# Side-chain replacements in a nanobody against a GYD domain-containing protein

The starting design is a 125-residue nanobody, modelled lying across the N-terminal loop, a helix and the neighbouring strands of a GYD domain-containing protein from a Hyphomicrobiales bacterium. All structures and binding effects here are computed predictions, not measurements.

Target sequence: MGMNGGTVMHWYLAGNYTSAAMKALGEKPSDRHAAATKLVTAGGGKLISFYRTAAEGPGVLIIFEADPITAVAINGIVVAGGALTNIKFMRLWDDEEVKSIRKKRAEIEGAYKPPG

Starting nanobody: QVQLVESGGGLVQTGGSLRLSCAASGRTSSISAMGWFRQAPGKEREFVSSIDLDVGVTFYANSVKGRFTISRDNAKNTVYLQMNSLKAEDTAVYYCAAGRYARFYYNSRGYKIYWGQGTQVTVSS

Backbone model:
């Protein structure tokens, strides 16, 4: 009975605060960096970056490490929390992974005939 | 580059308690989680408990939940395992572990787990 570690990947999650969330934060401020850190850590991962953003209103952007199941659960919790809109959630690929992707592409490319 | 030293093991009767300590030294900036594993004779090393050193989130194996408590003292680079209501099946060598993730078996390039030499815990009736 050991901990299942899974494969660690990097994830991007960003979104904008709803008007209701901004009002709530103005009335009762909280440390959103610390909240994100606690959430990711509870899943066994690591928060890598936390940034505030300003496009389309105030928002946040995080980059974190986790296995895929944990990452999807984190996104679901954030979505269900209702404080963010315009959410983007995606897997990030590092240089070593890109090398592997290019190798796989070369292996299978000949199997596909595009239209035209 | 990280050395881990366990202490606090020994012989205790069923139902008793022990407190294990593990002090980290060396390049401790490279670790952000510590924990405990155990290995009974003839069995595989198994996860017991872990704690994230930055936030303090804890994890426990089902077999020890409610009986064991992991804690940290970041000023001393030390973690503790309070073991209560000990049972014969808790008899094992307990190893301290340190690494980047509290989920120590994450598959990640360049990730290293540091291990202590172990401390014997023996629970007798």
């Amino acid at each position: 009975m050991g901990m299942n570690g899974g494969t660690v990947m990097h994830w991007y999650l960003a979104g904008n605060y709803t008007s209701a969330a901004m009002k709530a934060l103005g009335e009762k401020p909280s440390d959103r960096h610390a909240a994100a850190t606690k959430l990711v850590t509870a899943g066994g991962g690591k928060l890598i970056s936390f940034y505030r953003t300003a496009a389309e209103g105030p928002g946040v952007l995080i980059i974190f490490e986790a296995d895929p199941i944990t990452a999807v659960a984190i996104n679901g919790i954030v979505v269900a929390g209702g404080a963010l809109t315009n959410i983007k959630f995606m897997r990030l690929w590092d240089d070593e992974e890109v090398k592997s992707i290019r190798k796989k592409r070369a292996e299978i490319e000949g199997a596909y005939k595009p239209p035209g | 580059q990280v050395q881990l030293v366990e202490s606090g093991g020994g012989l205790v009767q069923t139902g008793g308690s022990l407190r294990l300590s593990c002090a980290a030294s060396g390049r401790t900036s490279s670790i952000s989680a510590m924990g405990w594993f155990r290995q009974a004779p003839g069995k595989e090393r198994e996860f017991v408990s872990s704690i994230d050193l930055d936030v303090g989130v804890t994890f426990y194996a089902n077999s020890v939940k409610g009986r064991f408590t992991i804690s940290r003292d970041n000023a001393k680079n030390t973690v503790y395992l309070q073991m209560n209501s000990l049972k014969a099946e808790d008899t094992a060598v307990y190893y301290c572990a340190a690494g980047r993730y509290a989920r120590f078996y994450y598959n990640s390039r360049g990730y290293k787990i540091y291990w202590g030499q172990g401390t014997q815990v023996t629970v007798s009736s």

Numbering runs sequentially along each chain, with no antibody scheme. The nanobody's CDR2 covers the target's helix at K38, T41 and A42, while its S32, D52 and D54 make polar contacts with target K46. Framework residue F47 touches target M3. CDR3 reaches the target's E65 and D67 and forms backbone hydrogen bonds with its G6 and V8. Each step replaces binder residues in the best design so far.

## Step 1: Y106->R + S108->I

The binder's Y106 rests against target G5, V8, G44 and D67, hydrogen-bonding to D67, and S108 touches target V8. This variant is predicted to bind more weakly than the starting design.

It has no reliable pose, so new contacts can't be read. Arginine might pair with an aspartate, but probably cannot fill the space as a flat ring does. The isoleucine may also contribute. The starting design stays.

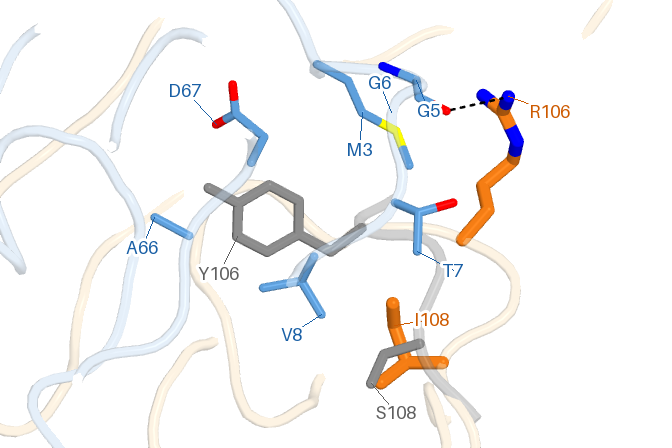
Y106->R + S108->I near target G5, V8 and D67, with old side chains gray, new ones orange and target residues blue. The close-ups each come from a single predicted structure, whose polar contacts are dashed; the discussion ignores those that don't recur across predictions.

## Step 2: R103->N + N107->S

The binder's R103 touches target M3 and G44, hydrogen-bonds to G43 and T70, and forms a salt bridge with D67. N107 pairs its backbone with target G6 and V8. According to the prediction, the variant binds better than the starting design.

N103 gives up the arginine's polar contacts, keeps M3 and hydrogen-bonds to the backbone of target N4. S107 preserves the backbone pairing. Binder Y105 now touches M3 and pairs with G6, although binder Y106 loses G44 and S108 loses V8. The shorter side chains may let CDR3 settle along the target's N-terminal loop. Both replacements carry forward.

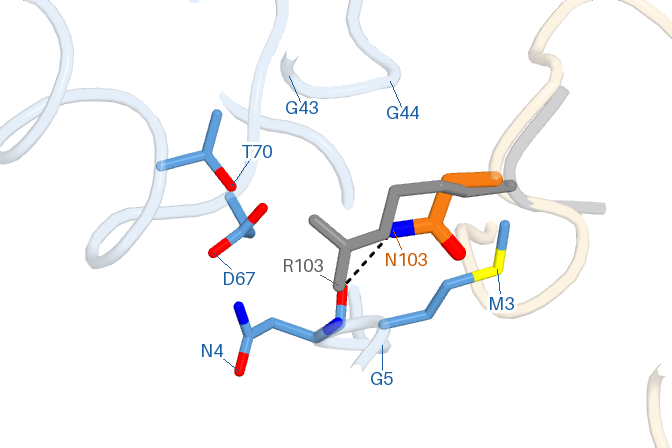
R103->N with target M3, N4, G43, D67 and T70.

## Step 3: S32->Y + F59->M + R100->K

The binder's S32 hydrogen-bonds to target K46, F59 lies against M3 and A42, and R100 touches K46 while pairing with E65. With these replacements, the binder ends up with weaker predicted binding.

Y32 touches K46 without the hydrogen bond, and binder D54 loses its salt bridge to that lysine. M59 trades A42 for M1, K100 keeps the arginine's contacts, and binder Y106 regains G44. Losing polar partners for K46 is a plausible cost. The step 2 design stays.

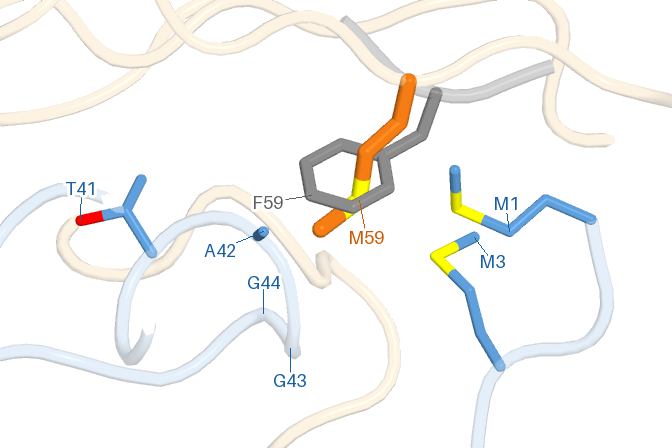
F59->M with target M1, M3 and A42.

## Step 4: Y101->G + F104->Q

The binder's Y101 sits against target V8, K46 and E65 and hydrogen-bonds to E65. F104 has no consistent target contact. This binder is expected to bind far more weakly than the best design so far.

No dependable pose emerges. Glycine removes both ring and hydroxyl and makes the loop more flexible, which likely hurts, though F104 could also be supporting the loop's shape. Neither replacement is kept.

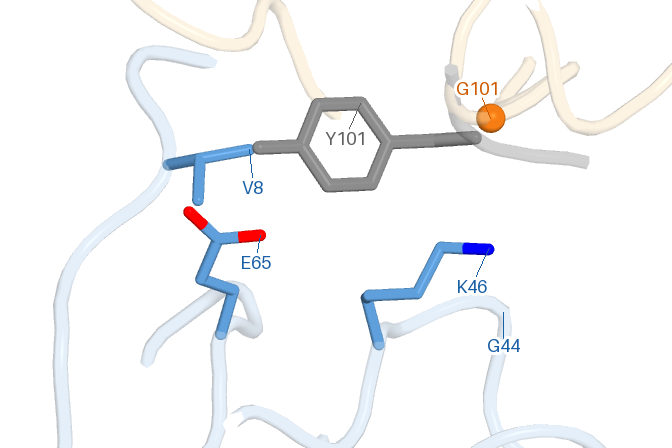
Y101->G laid onto the earlier design's pose, with target V8, K46 and E65.

## Step 5: F59->V + S107->Y

The binder's F59 contacts target M3 and A42, and S107 makes backbone bonds to G6 and V8. The prediction has this variant binding far worse than the best design so far.

Its placement is uncertain. Valine may be too short to span M3 and A42, and a tyrosine may crowd the spot where the two backbones meet. Both are dropped.

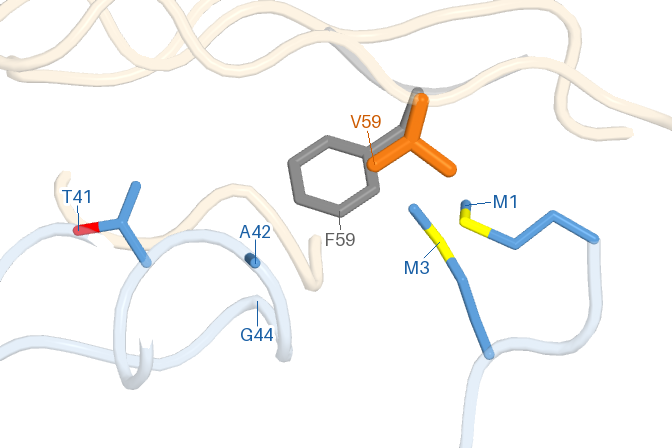
F59->V laid onto the earlier design's pose, with target M3 and A42.

## Step 6: Y106->R + S107->D

The binder's Y106 now touches target G5, V8, A66 and D67, still hydrogen-bonding to D67, while S107 pairs with G6 and V8. For this pair, predicted binding ends up far worse.

The model cannot place the variant with confidence. Besides the lost ring, aspartate brings negative charge close to backbone carbonyls and an acidic part of the target, which may be unfavorable. The step 2 design remains.

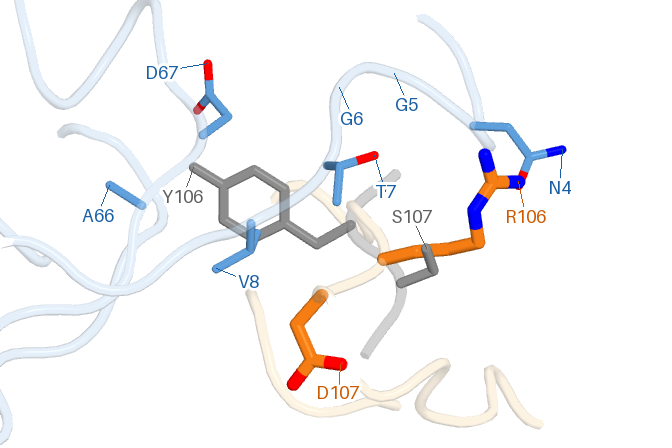
Y106->R + S107->D with target G6, V8, A66 and D67.

## Step 7: N103->K + Y105->F

The binder's N103 and Y105 both touch target M3, and they hydrogen-bond to the backbone of N4 and G6 respectively. This binder is computed to bind more weakly than the best design so far.

K103 turns to target G43 and G44, much like the original arginine. F105 keeps M3 but loses the G6 bond. Binder F47 and F59 also lose M3, and Y106 loses A66. A long, positive side chain at 103 may draw CDR3 away from the N-terminal loop, although the two replacements aren't separated here. The pair is set aside.

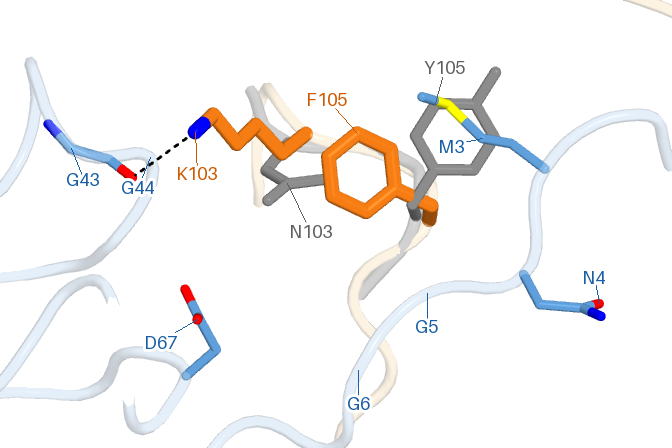
N103->K + Y105->F with target M3, N4, G6, G43 and G44.

## Step 8: V57->I + Y101->W

The binder's V57 touches target T41, and Y101 lies among V8, K46 and E65. According to the prediction, the variant binds far worse than the best design so far.

No convincing pose is found. Tryptophan is aromatic, but it is bulkier and lacks the hydroxyl suited to E65, so it seems a likelier cause than isoleucine's extra carbon. Neither carries forward.

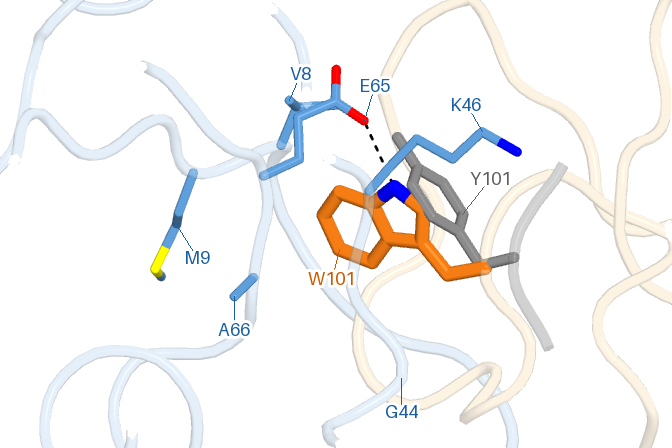
Y101->W with target V8, K46 and E65.

## Step 9: S32->P + N103->S + Y106->L

The binder's S32 hydrogen-bonds to target K46, N103 to the N4 backbone, and Y106 to D67. With all three replaced, the binder ends up far weaker in the prediction.

The pose is unresolved. Proline and leucine side chains cannot hydrogen-bond, and serine may not reach N4, so several polar links could be failing together. The step 2 design stays.

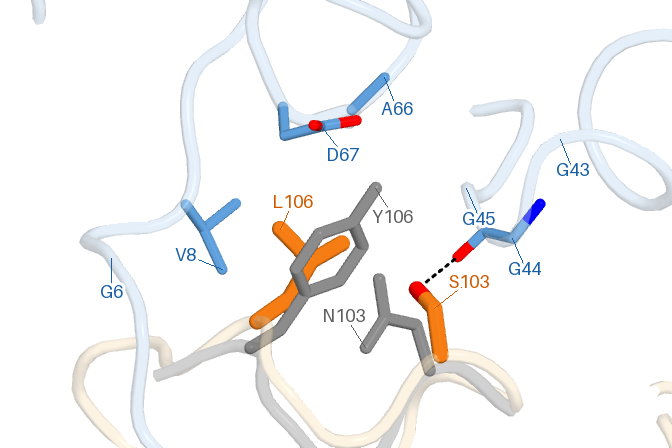
Y106->L + N103->S with target V8, G44 and D67.

## Step 10: N103->S + Y105->R + S107->D

The binder's N103, Y105 and S107 follow the target's N-terminal loop, contacting M3, N4, G6 and V8 between them. This binder is predicted to bind far more weakly than the best design so far.

There is no trustworthy pose to inspect. A stretch that relies on backbone pairing and contact with a methionine probably has little use for added charges. All three are discarded.

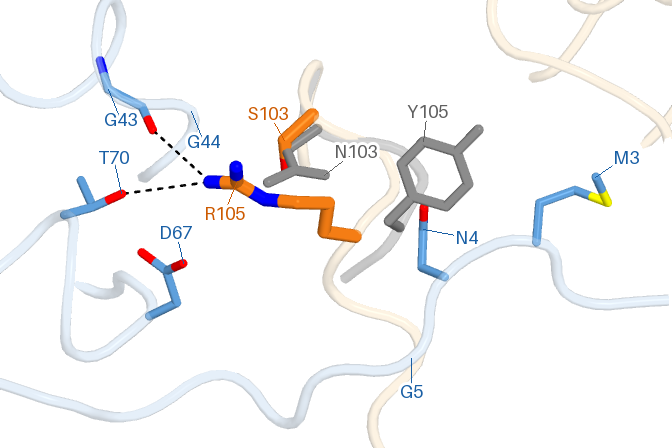
Y105->R + N103->S with target M3, N4 and G5.

## Step 11: F59->Y + R100->Y + Y106->H

The binder's F59 touches target M3 and A42, R100 forms a salt bridge with E65, and Y106 hydrogen-bonds to D67. The model has this variant binding far worse than the best design so far.

It finds no settled position. Tyrosine at 100 cannot form the salt bridge, histidine has less reach at 106, and 59 gains a hydroxyl in nonpolar surroundings. Any of these could matter, and none is kept.

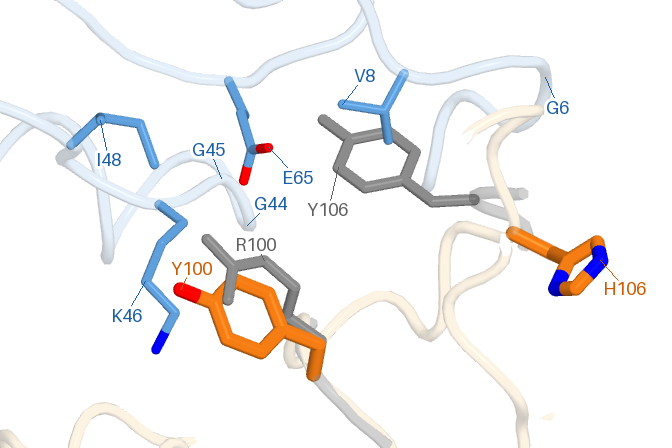
Y106->H + R100->Y laid onto the earlier design's pose, with target V8, K46 and E65.

## Step 12: A102->V + Y105->F + S108->R

The binder's A102 only grazes target M3 and G44, Y105 touches M3 and pairs with G6, and S108 has no lasting contact. With this set, the binder ends up with better predicted binding.

V102 sits against target G44, and R108 gains a salt bridge with E65. F105 retains both M3 and the G6 backbone bond, so that bond does not need the tyrosine hydroxyl. Binder Y106 regains G44, and V55 shifts from target T41 to K38. Valine plausibly fills a small gap while arginine complements an acidic patch, but their shares are unknown. All three carry forward.

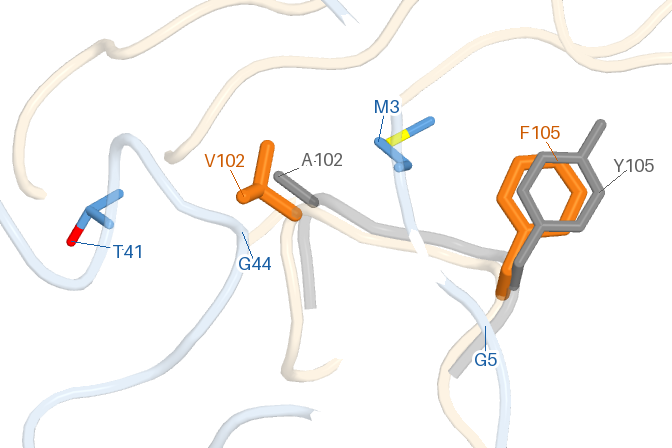
Y105->F + A102->V with target M3, G5 and G44.

## Step 13: T58->F + Y101->D + Y106->A

The binder's T58 has no regular contact, while Y101 and Y106 both touch target V8 and hydrogen-bond to E65 and D67 respectively. This binder is expected to bind far more weakly than the best design so far.

No reliable complex is modelled. Both tyrosine rings are gone, and aspartate at 101 would likely repel E65. The step 12 design stays.

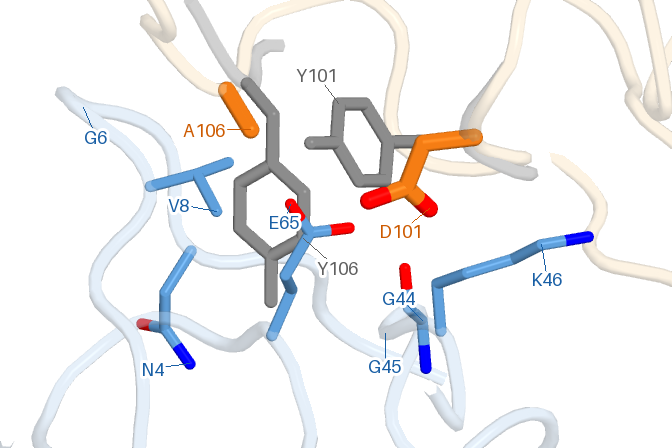
Y106->A + Y101->D laid onto the earlier design's pose, with target V8, K46 and E65.

## Step 14: V57->I + N103->Y + Y106->R

The binder's V57 touches target T41 and A42. N103 contacts M3, G44 and the N4 backbone, and Y106 lies against V8, G44, A66 and D67. According to the prediction, the variant binds far worse than the best design so far.

Its pose is again uncertain. Arginine at 106 may fit poorly, and a ring at 103 could crowd the space between M3 and G44. The set is dropped.

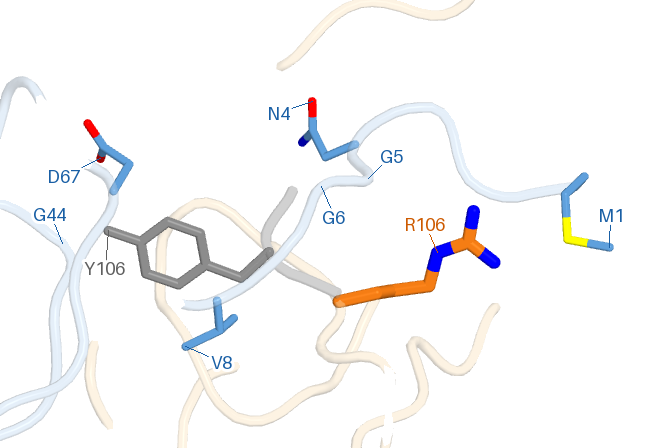
Y106->R with target V8, G44 and D67.

## Step 15: D52->Y + D54->W + T58->W

The binder's D52 touches target T41, D54 forms a salt bridge with K46, and T58 makes no persistent contact. With these aromatics, predicted binding ends up far worse.

The model offers no firm placement. CDR2 loses negative charge near K46 and gains bulk that may not fit against the helix. None carries forward.

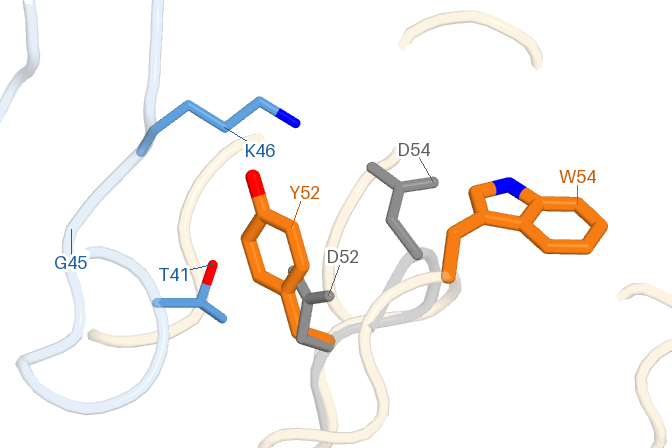
D54->W + D52->Y laid onto the earlier design's pose, with target T41 and K46.

## Step 16: D54->E + V102->Y

The binder's D54 pairs with target K46, and V102 rests against G44. This binder is computed to bind far more weakly than the best design so far.

No credible pose results. Glutamate preserves the charge, so suspicion falls mainly on tyrosine overfilling a space that accepts alanine or valine, though the longer acid could also matter. The step 12 design remains.

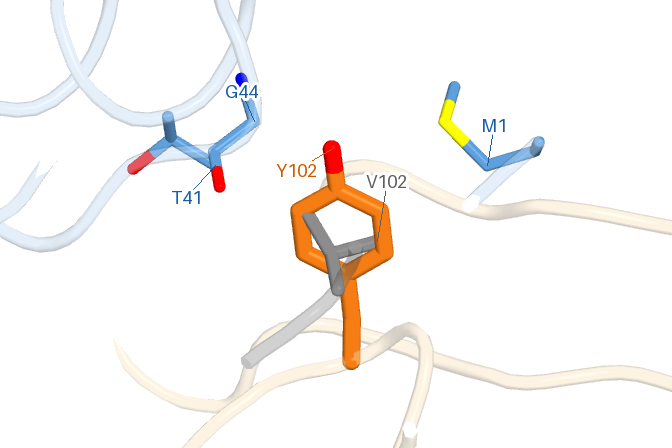
V102->Y with target M1, T41 and G44.

## Step 17: V102->A + N103->R + Y106->R

The binder's V102, N103 and Y106 all touch target G44, with N103 also bonding to the N4 backbone and Y106 to D67. The prediction has this variant binding far worse than the best design so far.

It cannot be placed reliably. A102 and R103 both belonged to the starting design, which had a pose, so losing Y106 is the likeliest cause, though the reversions may add to it. None is kept.

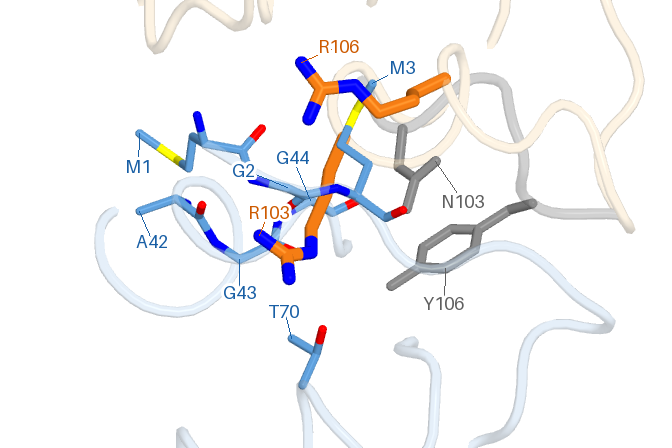
Y106->R + N103->R laid onto the earlier design's pose, with target M3, G43, G44 and T70.

## The resulting design

The best design overall comes from step 12 and carries A102->V + R103->N + Y105->F + N107->S + S108->R. It is predicted to bind far better than the start, with moderate confidence in the modelled interface.

Final nanobody: QVQLVESGGGLVQTGGSLRLSCAASGRTSSISAMGWFRQAPGKEREFVSSIDLDVGVTFYANSVKGRFTISRDNAKNTVYLQMNSLKAEDTAVYYCAAGRYVNFFYSRRGYKIYWGQGTQVTVSS

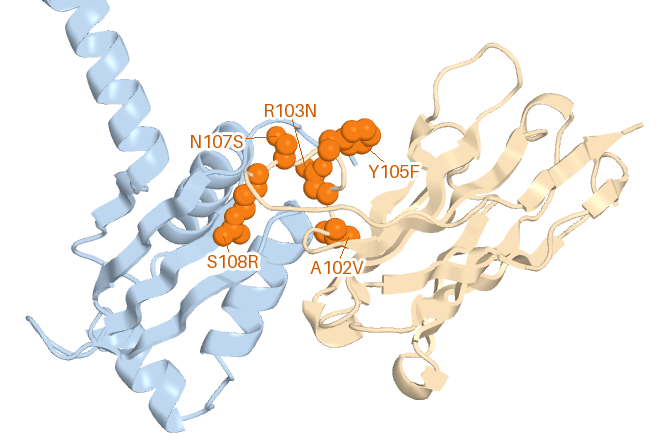
The whole final complex, with the target pale blue, the binder pale orange and side chains that differ from the start as orange spheres.

## What this target wants from a binder

The predictions favor tyrosines at binder positions 101 and 106, with rings against target V8 and hydrogen bonds to E65 and D67. Every variant replacing either lost its reliable pose, although each carried other replacements too.

Along the target's N-terminal loop, they favor close backbone contact: asparagine at binder 103, an aromatic ring at 105 and a small, neutral residue at 107. Binder F47 and F59 add nonpolar contact with target M3, and a compact valine at 102 suits target G44.

Charge is favored where it has a well-placed partner, with binder R100 and R108 at target E65, and binder D54, helped by S32, at target K46. The predictions argue against large aromatics at binder 52, 54 or 102, long positive side chains at 103, charge at 105, and bulk or negative charge at 107. These preferences all come from combined replacements, so each is an inference.